# Supplementary Note: Side-Chain Changes in a Nanobody Against Bacterial MraZ

One aspartate, on a loop of the target, faces three arginines of the nanobody in the starting model. The target is the bacterial transcriptional regulator MraZ. Nothing here has been tested at the bench: a prediction model supplies the structures, and its own rating of each interface decides how a change is called. Whether any of these designs really binds is unknown.

Target (MraZ): MIFSGEYEHRIDTQGRIAIPARFKTAFTDGIVLGRAYDACVIAYTPEEWERAASEIAKQPATSATARRLARLTFAGAFSANLDRIGRVVIPQQLRDYADLIEDVVIIGTGRFIEIWSSAAWAEERQTLDTEASAIAESAPSTPTENEQANGFVRNHQSESGE
Starting nanobody: QVKLEESGGGSVQAGGSLRLSCAASGHIFRILRSGWFRQVPGKEREGVARIRSKSGYTWYADSVRDRFTISQDNAKNTVYLQMNSLKLEDTAIYYCTLLVPLEDLGGFPFPVWGQGTQVTVSS

A model of the two together, with the target as the first chain:
Amino acid sequence: MIFSGEYEHRIDTQGRIAIPARFKTAFTDGIVLGRAYDACVIAYTPEEWERAASEIAKQPATSATARRLARLTFAGAFSANLDRIGRVVIPQQLRDYADLIEDVVIIGTGRFIEIWSSAAWAEERQTLDTEASAIAESAPSTPTENEQANGFVRNHQSESGE
Amino acid sequence: QVKLEESGGGSVQAGGSLRLSCAASGHIFRILRSGWFRQVPGKEREGVARIRSKSGYTWYADSVRDRFTISQDNAKNTVYLQMNSLKLEDTAIYYCTLLVPLEDLGGFPFPVWGQGTQVTVSS
């Protein structure tokens, strides 16, 4: 499944959120909740968690940075199941990390979903709205860095509202 | 290593005011979000107030809304909690927390906690 869209929700006093109905079938075999590099919660399918976890576990054990990243990633990951009506409990540790108190936004990012506080998402959305215009203008032909070495580069840095 | 130092706690009569301060020291690139939590012994820790550093957006627990004010001085890496109209129920240990990016881990957000400061409200 490809996860897309924004969905405004609320977290209840027990720390539960409802997964958008269109996403529920992706999580029938479970859900893995973790910390993102942005101050939000990632929710993985079990399959996508295995892929992401495998990439971190491949890093050399002699790298202090790799060991610290593995600890932050794996110690902060929590396996759970949706309840019968499609809700999941977000652990207090993750709610405190991402400020998931009342109003939240669930977003699809392709391979997984992210759960943001509404305030944090409002800050991020302003940046993304600017970049979305630039991304849409370049989407048919935006080169990778390797392709940039072989061809022309289009620099579509949008003006931020700052 | 970031360290947090809370101050301004103590004893006050109901209806009084206190101002808590939380000064961050050490190598601080920036602060993403600041907050205050409190804990009554034997109860779960609860969020009191939070402020997002970039937007200035604030959140308050219903029990303290309109009585408490969170503010920040980003130049001093300090966050404040002004507590007015204090009630007996506000007696707790108050903890400061900051969310800071770890520079050596690609900016990974990491919560830092203070040791807590006691606030006691008496009748």

## The starting interface

Residues are numbered sequentially along each chain. The aspartate is D99 of the target, and the binder's R33 (CDR1), R50 and R52 (both CDR2) all form salt bridges with it. R52 also pairs with the target's E123, on a helix where S55 hydrogen-bonds. CDR3 covers a greasier area: F108 lies against R35, Y37 and L72 of the target, P109 sits near Y37 and Y97, and D104 forms a salt bridge with R68.

Each round below starts from the best design so far, and a change is carried forward only if the result ranks higher.

## F110V

F110, near the end of CDR3, rests against L72 on a target helix. Valine is also hydrophobic but smaller, and has no aromatic ring.

The changed design ranks higher and becomes the best design so far. V110 keeps the contact with L72, while the neighboring F108 gains one with the target's L69. A smaller side chain at 110 may leave more room for F108 among the helix leucines.

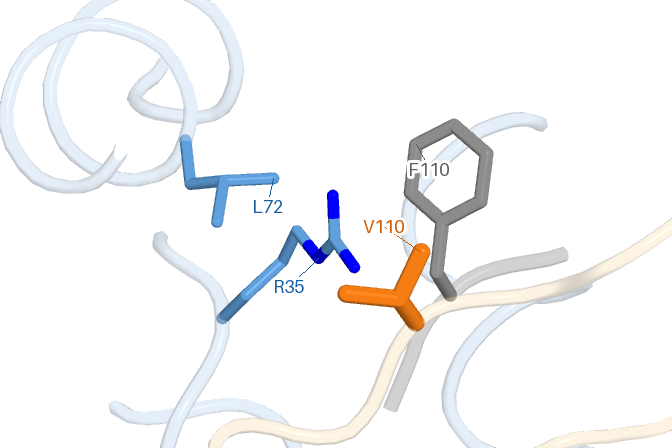
F110V beside R35 and L72 of the target, with the old side chain in gray, the new one in orange and the target's residues in blue. The close-ups each come from a single predicted structure, whose polar contacts are dashed; the text goes by what most predictions agree on, which may be fewer bonds.

## Y57H

Y57 in CDR2 lies against A119, a small residue on a target helix. Histidine is a smaller, more polar aromatic residue.

This change is expected to enhance affinity, and it is carried forward. H57 still touches A119, and the backbone of P109, in CDR3, gains a hydrogen bond to Y97. The contacts at position 57 itself hardly explain the gain; histidine's smaller ring may simply suit the small alanine better.

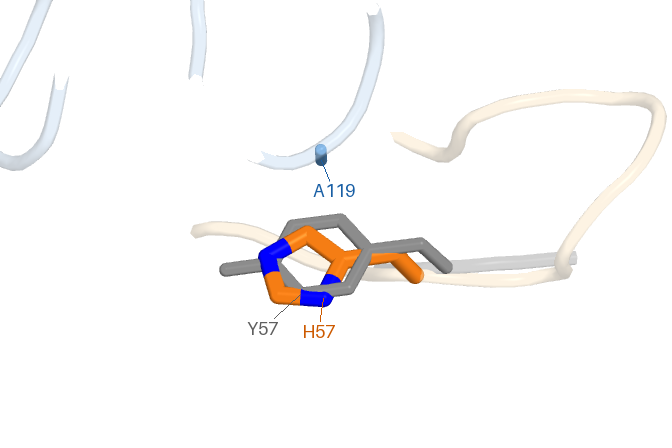
Y57H beside A119 of the target.

## G107P

G107 sits in CDR3 and comes only marginally close to the target's Y37. Proline replaces the most flexible residue with the most rigid one.

The design ranks far lower, so G107 stays. P107 is no closer to Y37 than glycine was, and the adjacent P109 loses its contact with D38 and its backbone hydrogen bond to Y97. The likely reason is that proline's stiffness disturbs the shape of the loop.

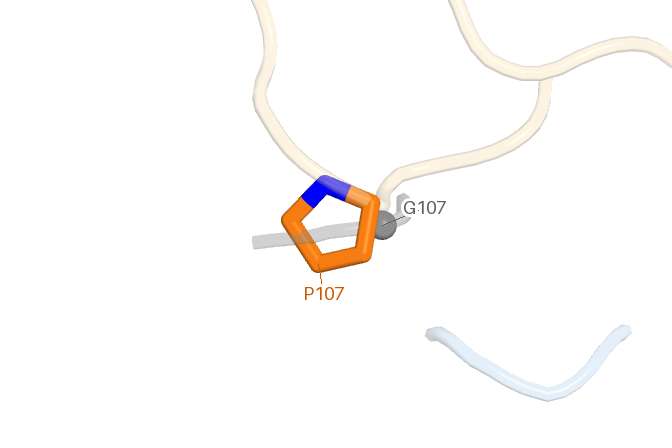
G107P in CDR3, where no target residue is close enough to be drawn.

## D104L

D104, in CDR3, forms a salt bridge with R68 on a target helix. Leucine is of similar size but uncharged and hydrophobic.

It is predicted to bind much more weakly, and the change is dropped. The salt bridge is gone, and L104 makes only slight contact with T65. Elsewhere, R50 loses its hydrogen bond to the backbone of D96, and P109 its links to D38 and Y97. Loss of the negative charge opposite R68 is the simplest explanation.

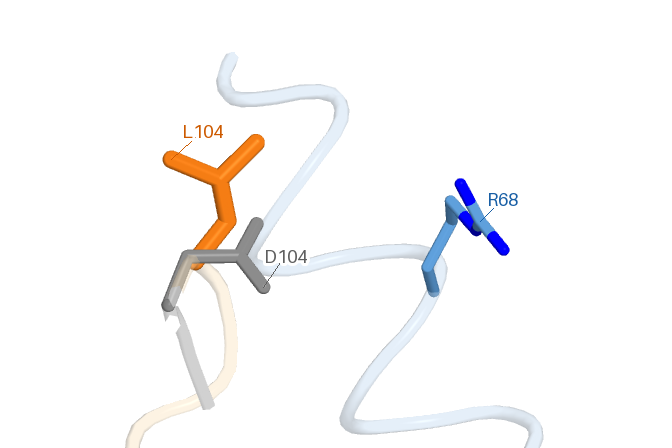
D104L beside R68 of the target.

## R50M

R50 in CDR2 forms salt bridges with the target's D96 and D99, hydrogen-bonds to the backbone of D96 and lies along I101. Methionine keeps a long side chain but carries no charge.

The result is a steep drop in rank, and R50 is retained. M50 holds on to I101 alone. The binder's E44 gains a salt bridge with R95 and its W113 a contact with D96, but K54 loses a hydrogen bond to T127, and D62 now sits near the like-charged E102. The missing positive charge beside two aspartates probably matters most.

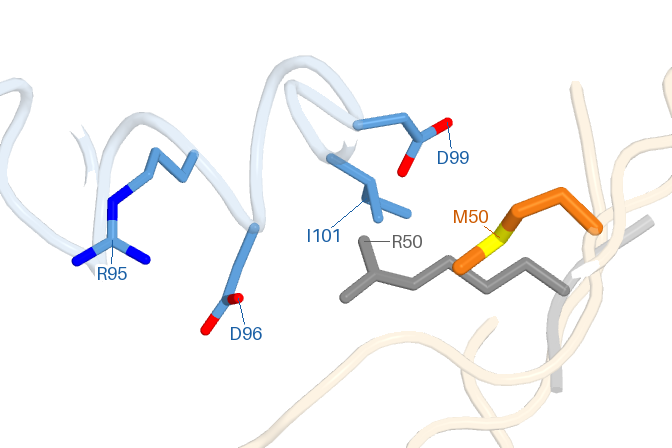
R50M beside R95, D96, D99 and I101 of the target.

## V100A

V100 lies in CDR3 next to L99 but has no steady contact with the target. Alanine trims the side chain while keeping it nonpolar.

The trimmed version ranks lower, and valine stays. A100 makes no steady contact either, while P109 loses its contact with D38 and its backbone hydrogen bond to Y97. The direct contacts do not explain the result; the smaller side chain may support the loop less well.

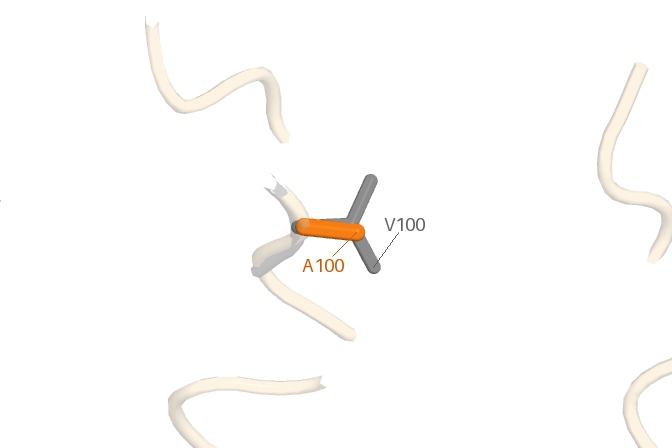
V100A in CDR3, where no target residue is close enough to be drawn.

## W59I

W59, in CDR2, lies against I101 on a target loop. Isoleucine is smaller and not aromatic, but still hydrophobic.

The prediction is essentially unchanged, so the best design so far keeps W59. I59 maintains the contact with I101, although R50 loses its hydrogen bond to the backbone of D96. One hydrophobic side chain seems able to stand in for another beside I101.

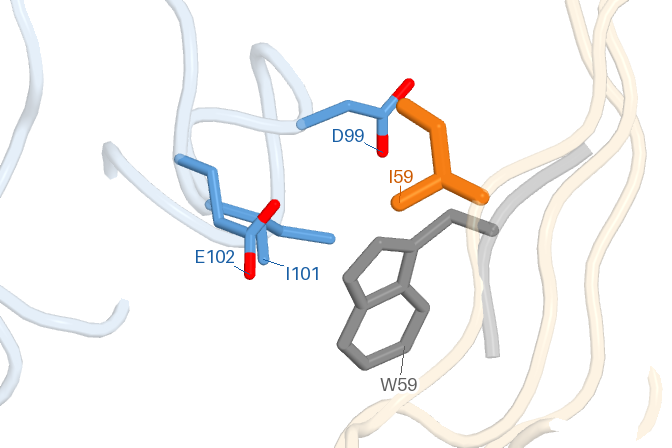
W59I beside D99, I101 and E102 of the target.

## R50N

Position 50 comes up again, with R50 still bridging D96 and D99 and touching I101. Asparagine is polar but short and uncharged.

This version is predicted to bind far more weakly, and it is set aside. N50 keeps only a hydrogen bond to D99. R33 gains a hydrogen bond to the backbone of Y97 but loses its salt bridge with D99, and P109 loses its backbone hydrogen bond to Y97. As with methionine, the lost charge is the likely cause; polarity alone does not replace it.

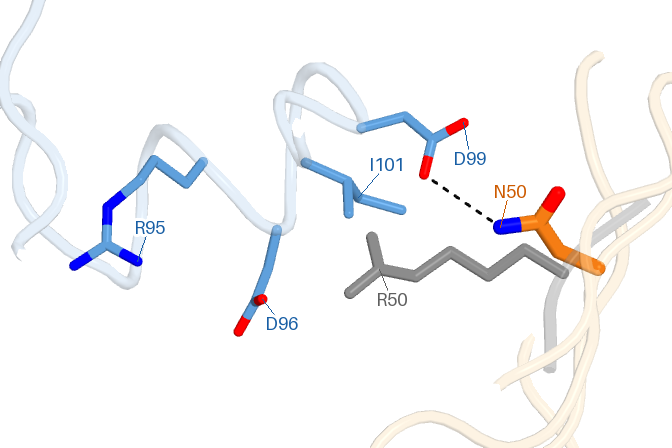
R50N beside R95, D96, D99 and I101 of the target.

## P109A

P109, in CDR3, touches Y37, D38 and Y97 of the target, and its backbone hydrogen-bonds to Y97. Alanine is smaller and less rigid.

The alanine version ranks far lower, and P109 stays. A109 keeps both the hydrogen bond and the contact with Y97, but no longer reaches Y37 or D38. L105 gains a contact with L69, while R50 loses its hydrogen bond to the backbone of D96. The smaller side chain probably covers too little of the surface around Y37.

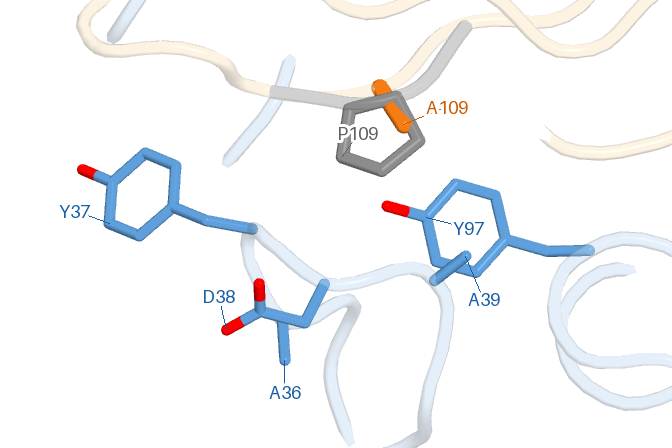
P109A beside A36, Y37, D38, A39 and Y97 of the target.

## R52A/F108L

Two changes arrive together. R52 in CDR2 forms salt bridges with D99 and E123 and lies against A120; F108 in CDR3 touches R35, Y37, L69 and L72. Alanine removes the charge at 52, and leucine removes the aromatic ring at 108.

The pair is expected to reduce affinity severely, and neither change is kept. A52 has only faint contact with E123, while L108 retains Y37 and L72 but not R35 or L69. R33 and R50 also lose salt bridges, with D99 and D96 respectively. Lost charge and lost aromatic surface may both contribute, and this round cannot separate them.

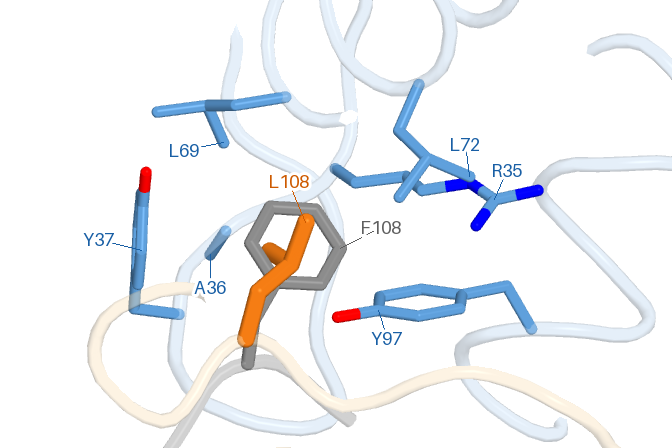
F108L, from the pair R52A/F108L, beside R35, A36, Y37, L69, L72 and Y97 of the target.

## L32I/G106Q

L32 in CDR1 makes slight contact with A39 of the target, and G106 in CDR3 is similarly marginal to Y37. Isoleucine is a hydrophobic residue of the same size; glutamine adds a long polar side chain where there was none.

Together they rank higher, and both are carried forward. I32 now rests on A39, and Q106 reaches T65 and L69. D104 gains a backbone hydrogen bond to T65, and L105 a contact with L69. These added contacts probably outweigh the loss of P109's links to D38 and Y97 and of R50's hydrogen bond to D96, but the share owed to each change is unknown.

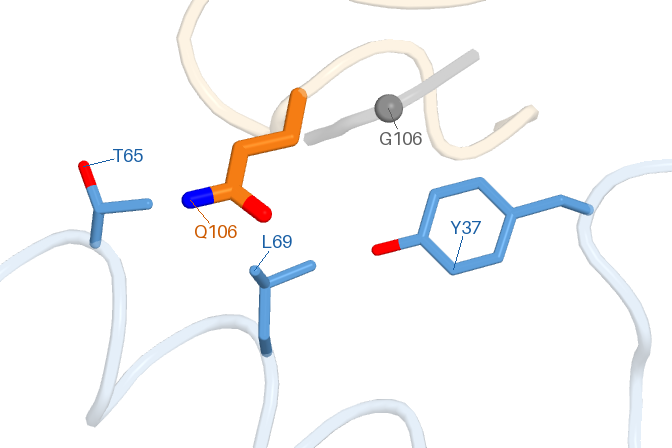
G106Q, from the pair L32I/G106Q, beside Y37, T65 and L69 of the target.

## W59A

W59 still lies against I101. This time alanine takes its place, leaving very little side chain.

The design is predicted to bind more weakly, and W59 stays. A59 has scarcely any contact with I101. Since isoleucine held its rank here, the loss of hydrophobic bulk is a more likely reason than the loss of the aromatic ring.

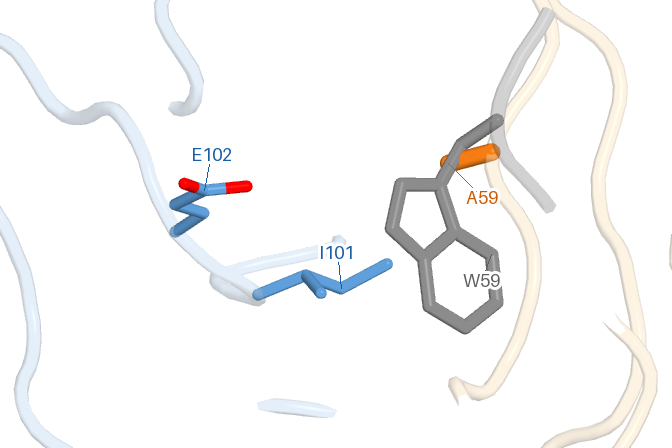
W59A beside I101 and E102 of the target.

## L99E

L99, at the start of the CDR3 contacts, lies against Y97 of the target. Glutamate is similar in length but negatively charged.

A large fall in rank follows, and L99 is kept. The model does not place E99 reliably, so no contact can be assigned to it. A charged group is probably a poor substitute for a hydrophobic one against the tyrosine.

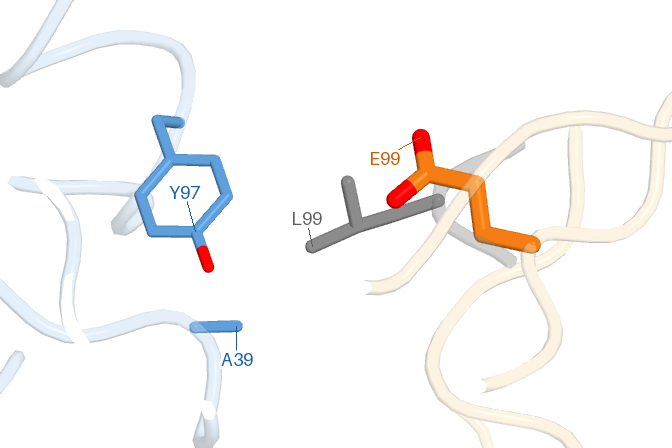
L99E beside A39 and Y97 of the target.

## H57I

H57, carried forward from an earlier round, touches A119. Isoleucine is hydrophobic and lacks the aromatic ring.

With isoleucine the design ranks lower, and histidine remains. I57 keeps the same contact with A119, so the listed contacts do not account for the drop. Histidine's combination of modest size and polarity may be what suits this spot.

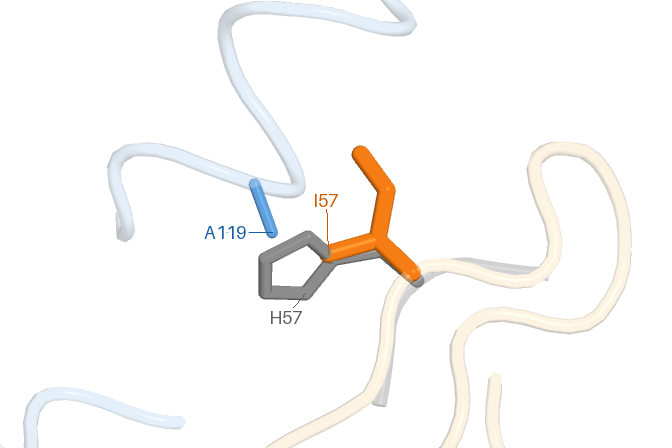
H57I beside A119 of the target.

## R33L/R52H

Two arginines change at once. R33 forms a salt bridge with D99 and hydrogen-bonds to the backbone of D96; R52 pairs with D99 and E123 and touches A120. Leucine is uncharged, and histidine is shorter than arginine and carries at most a weaker positive charge.

The double change is predicted to bind far more weakly, and both arginines stay. L33 still touches D99 but has no polar link to it, and H52 is only marginally near D99, A120 and E123. Weakened positive charge against these acids is the probable reason, though the two positions cannot be told apart.

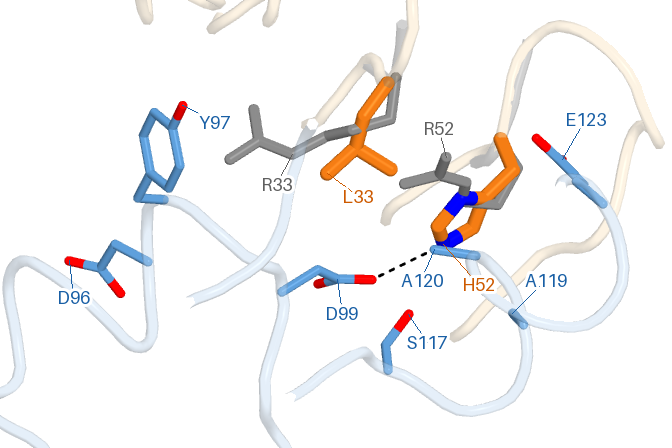
R33L/R52H beside D96, Y97, D99, S117, A119, A120 and E123 of the target.

## F108N

F108 touches R35, Y37, L69 and L72. Asparagine is smaller, polar and not aromatic.

The asparagine version ranks lower, and F108 stays. N108 keeps Y37 and L72 but loses R35 and L69. R50 regains its hydrogen bond to the backbone of D96, while D104 loses its backbone hydrogen bond to T65. A small polar group probably fills this largely hydrophobic area less well.

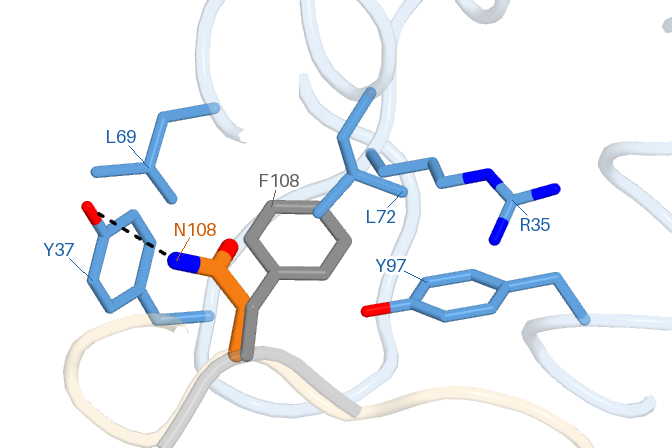
F108N beside R35, Y37, L69, L72 and Y97 of the target.

## W59L

W59 and its contact with I101 come up once more, now with leucine, another mid-sized hydrophobic residue.

No real difference is predicted, and the best design so far is left as it was. L59 keeps the contact with I101, although R52 loses its salt bridge with D99. As with isoleucine, hydrophobic bulk appears to be enough here.

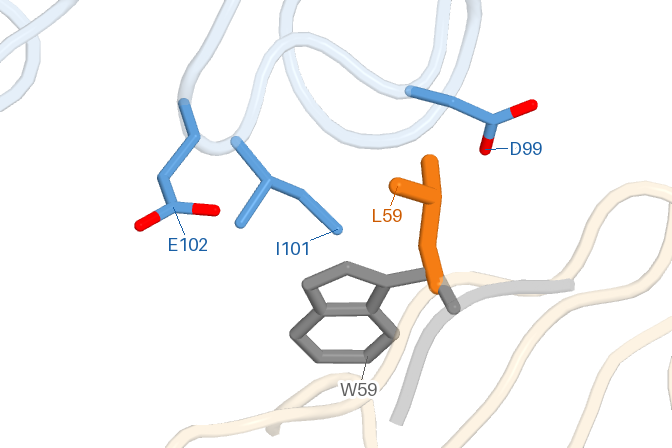
W59L beside D99, I101 and E102 of the target.

## S53T/S55A

Both changes fall in CDR2. S53 has no steady contact with the target, whereas S55 hydrogen-bonds to E123 through both its side chain and its backbone. Threonine adds a little bulk at 53; alanine removes the hydroxyl at 55.

The pair is expected to reduce affinity, and neither change is kept. T53 still has no steady contact. A55 remains against E123 but without either hydrogen bond. The lost hydroxyl is a plausible reason, although S53T was never tried alone.

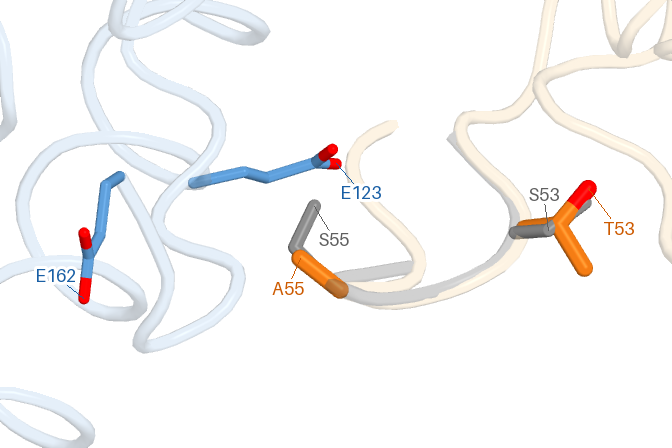
S53T/S55A beside E123 and E162 of the target.

## The final design

The overall best design carries F110V, Y57H, L32I and G106Q, and ranks far higher than the start.

Final nanobody: QVKLEESGGGSVQAGGSLRLSCAASGHIFRIIRSGWFRQVPGKEREGVARIRSKSGHTWYADSVRDRFTISQDNAKNTVYLQMNSLKLEDTAIYYCTLLVPLEDLQGFPVPVWGQGTQVTVSS

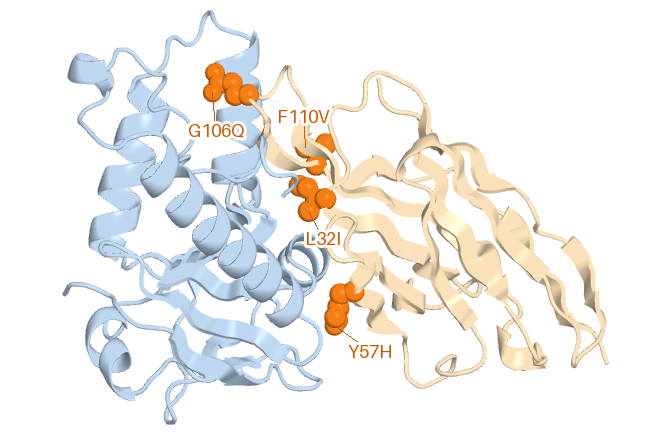
The whole final complex, with the target in pale blue, the binder in pale orange and the side chains that differ from the start as orange spheres.

## What this target wants from a binder

The predictions favor positive charge facing the acidic patch of D96, D99 and E123. Arginine at 50 has the clearest support, since neither an uncharged long side chain nor a short polar one replaces it. Arginines at 33 and 52 look important too, but they were changed only alongside other residues. Serine at 55 is a reasonable partner for E123, with the same caution.

Opposite R68, the predictions favor a negative charge, supplied by D104. Around Y37, Y97 and the helix leucines, they favor hydrophobic side chains: leucine at 99, proline at 109 and phenylalanine at 108, with the smaller valine preferred to phenylalanine at 110. Beside I101, position 59 needs hydrophobic bulk but not specifically tryptophan. Histidine is preferred at 57 over tyrosine and isoleucine, for reasons the contacts leave open. Isoleucine at 32 and glutamine at 106 help as a pair.

What to avoid, by the same predictions, is removing charge at 50 or 104, placing a negative charge at 99, trimming 59 or 109 to alanine, and stiffening the CDR3 loop with proline at 107. Valine at 100 also merits keeping, even though it has no steady contact with the target.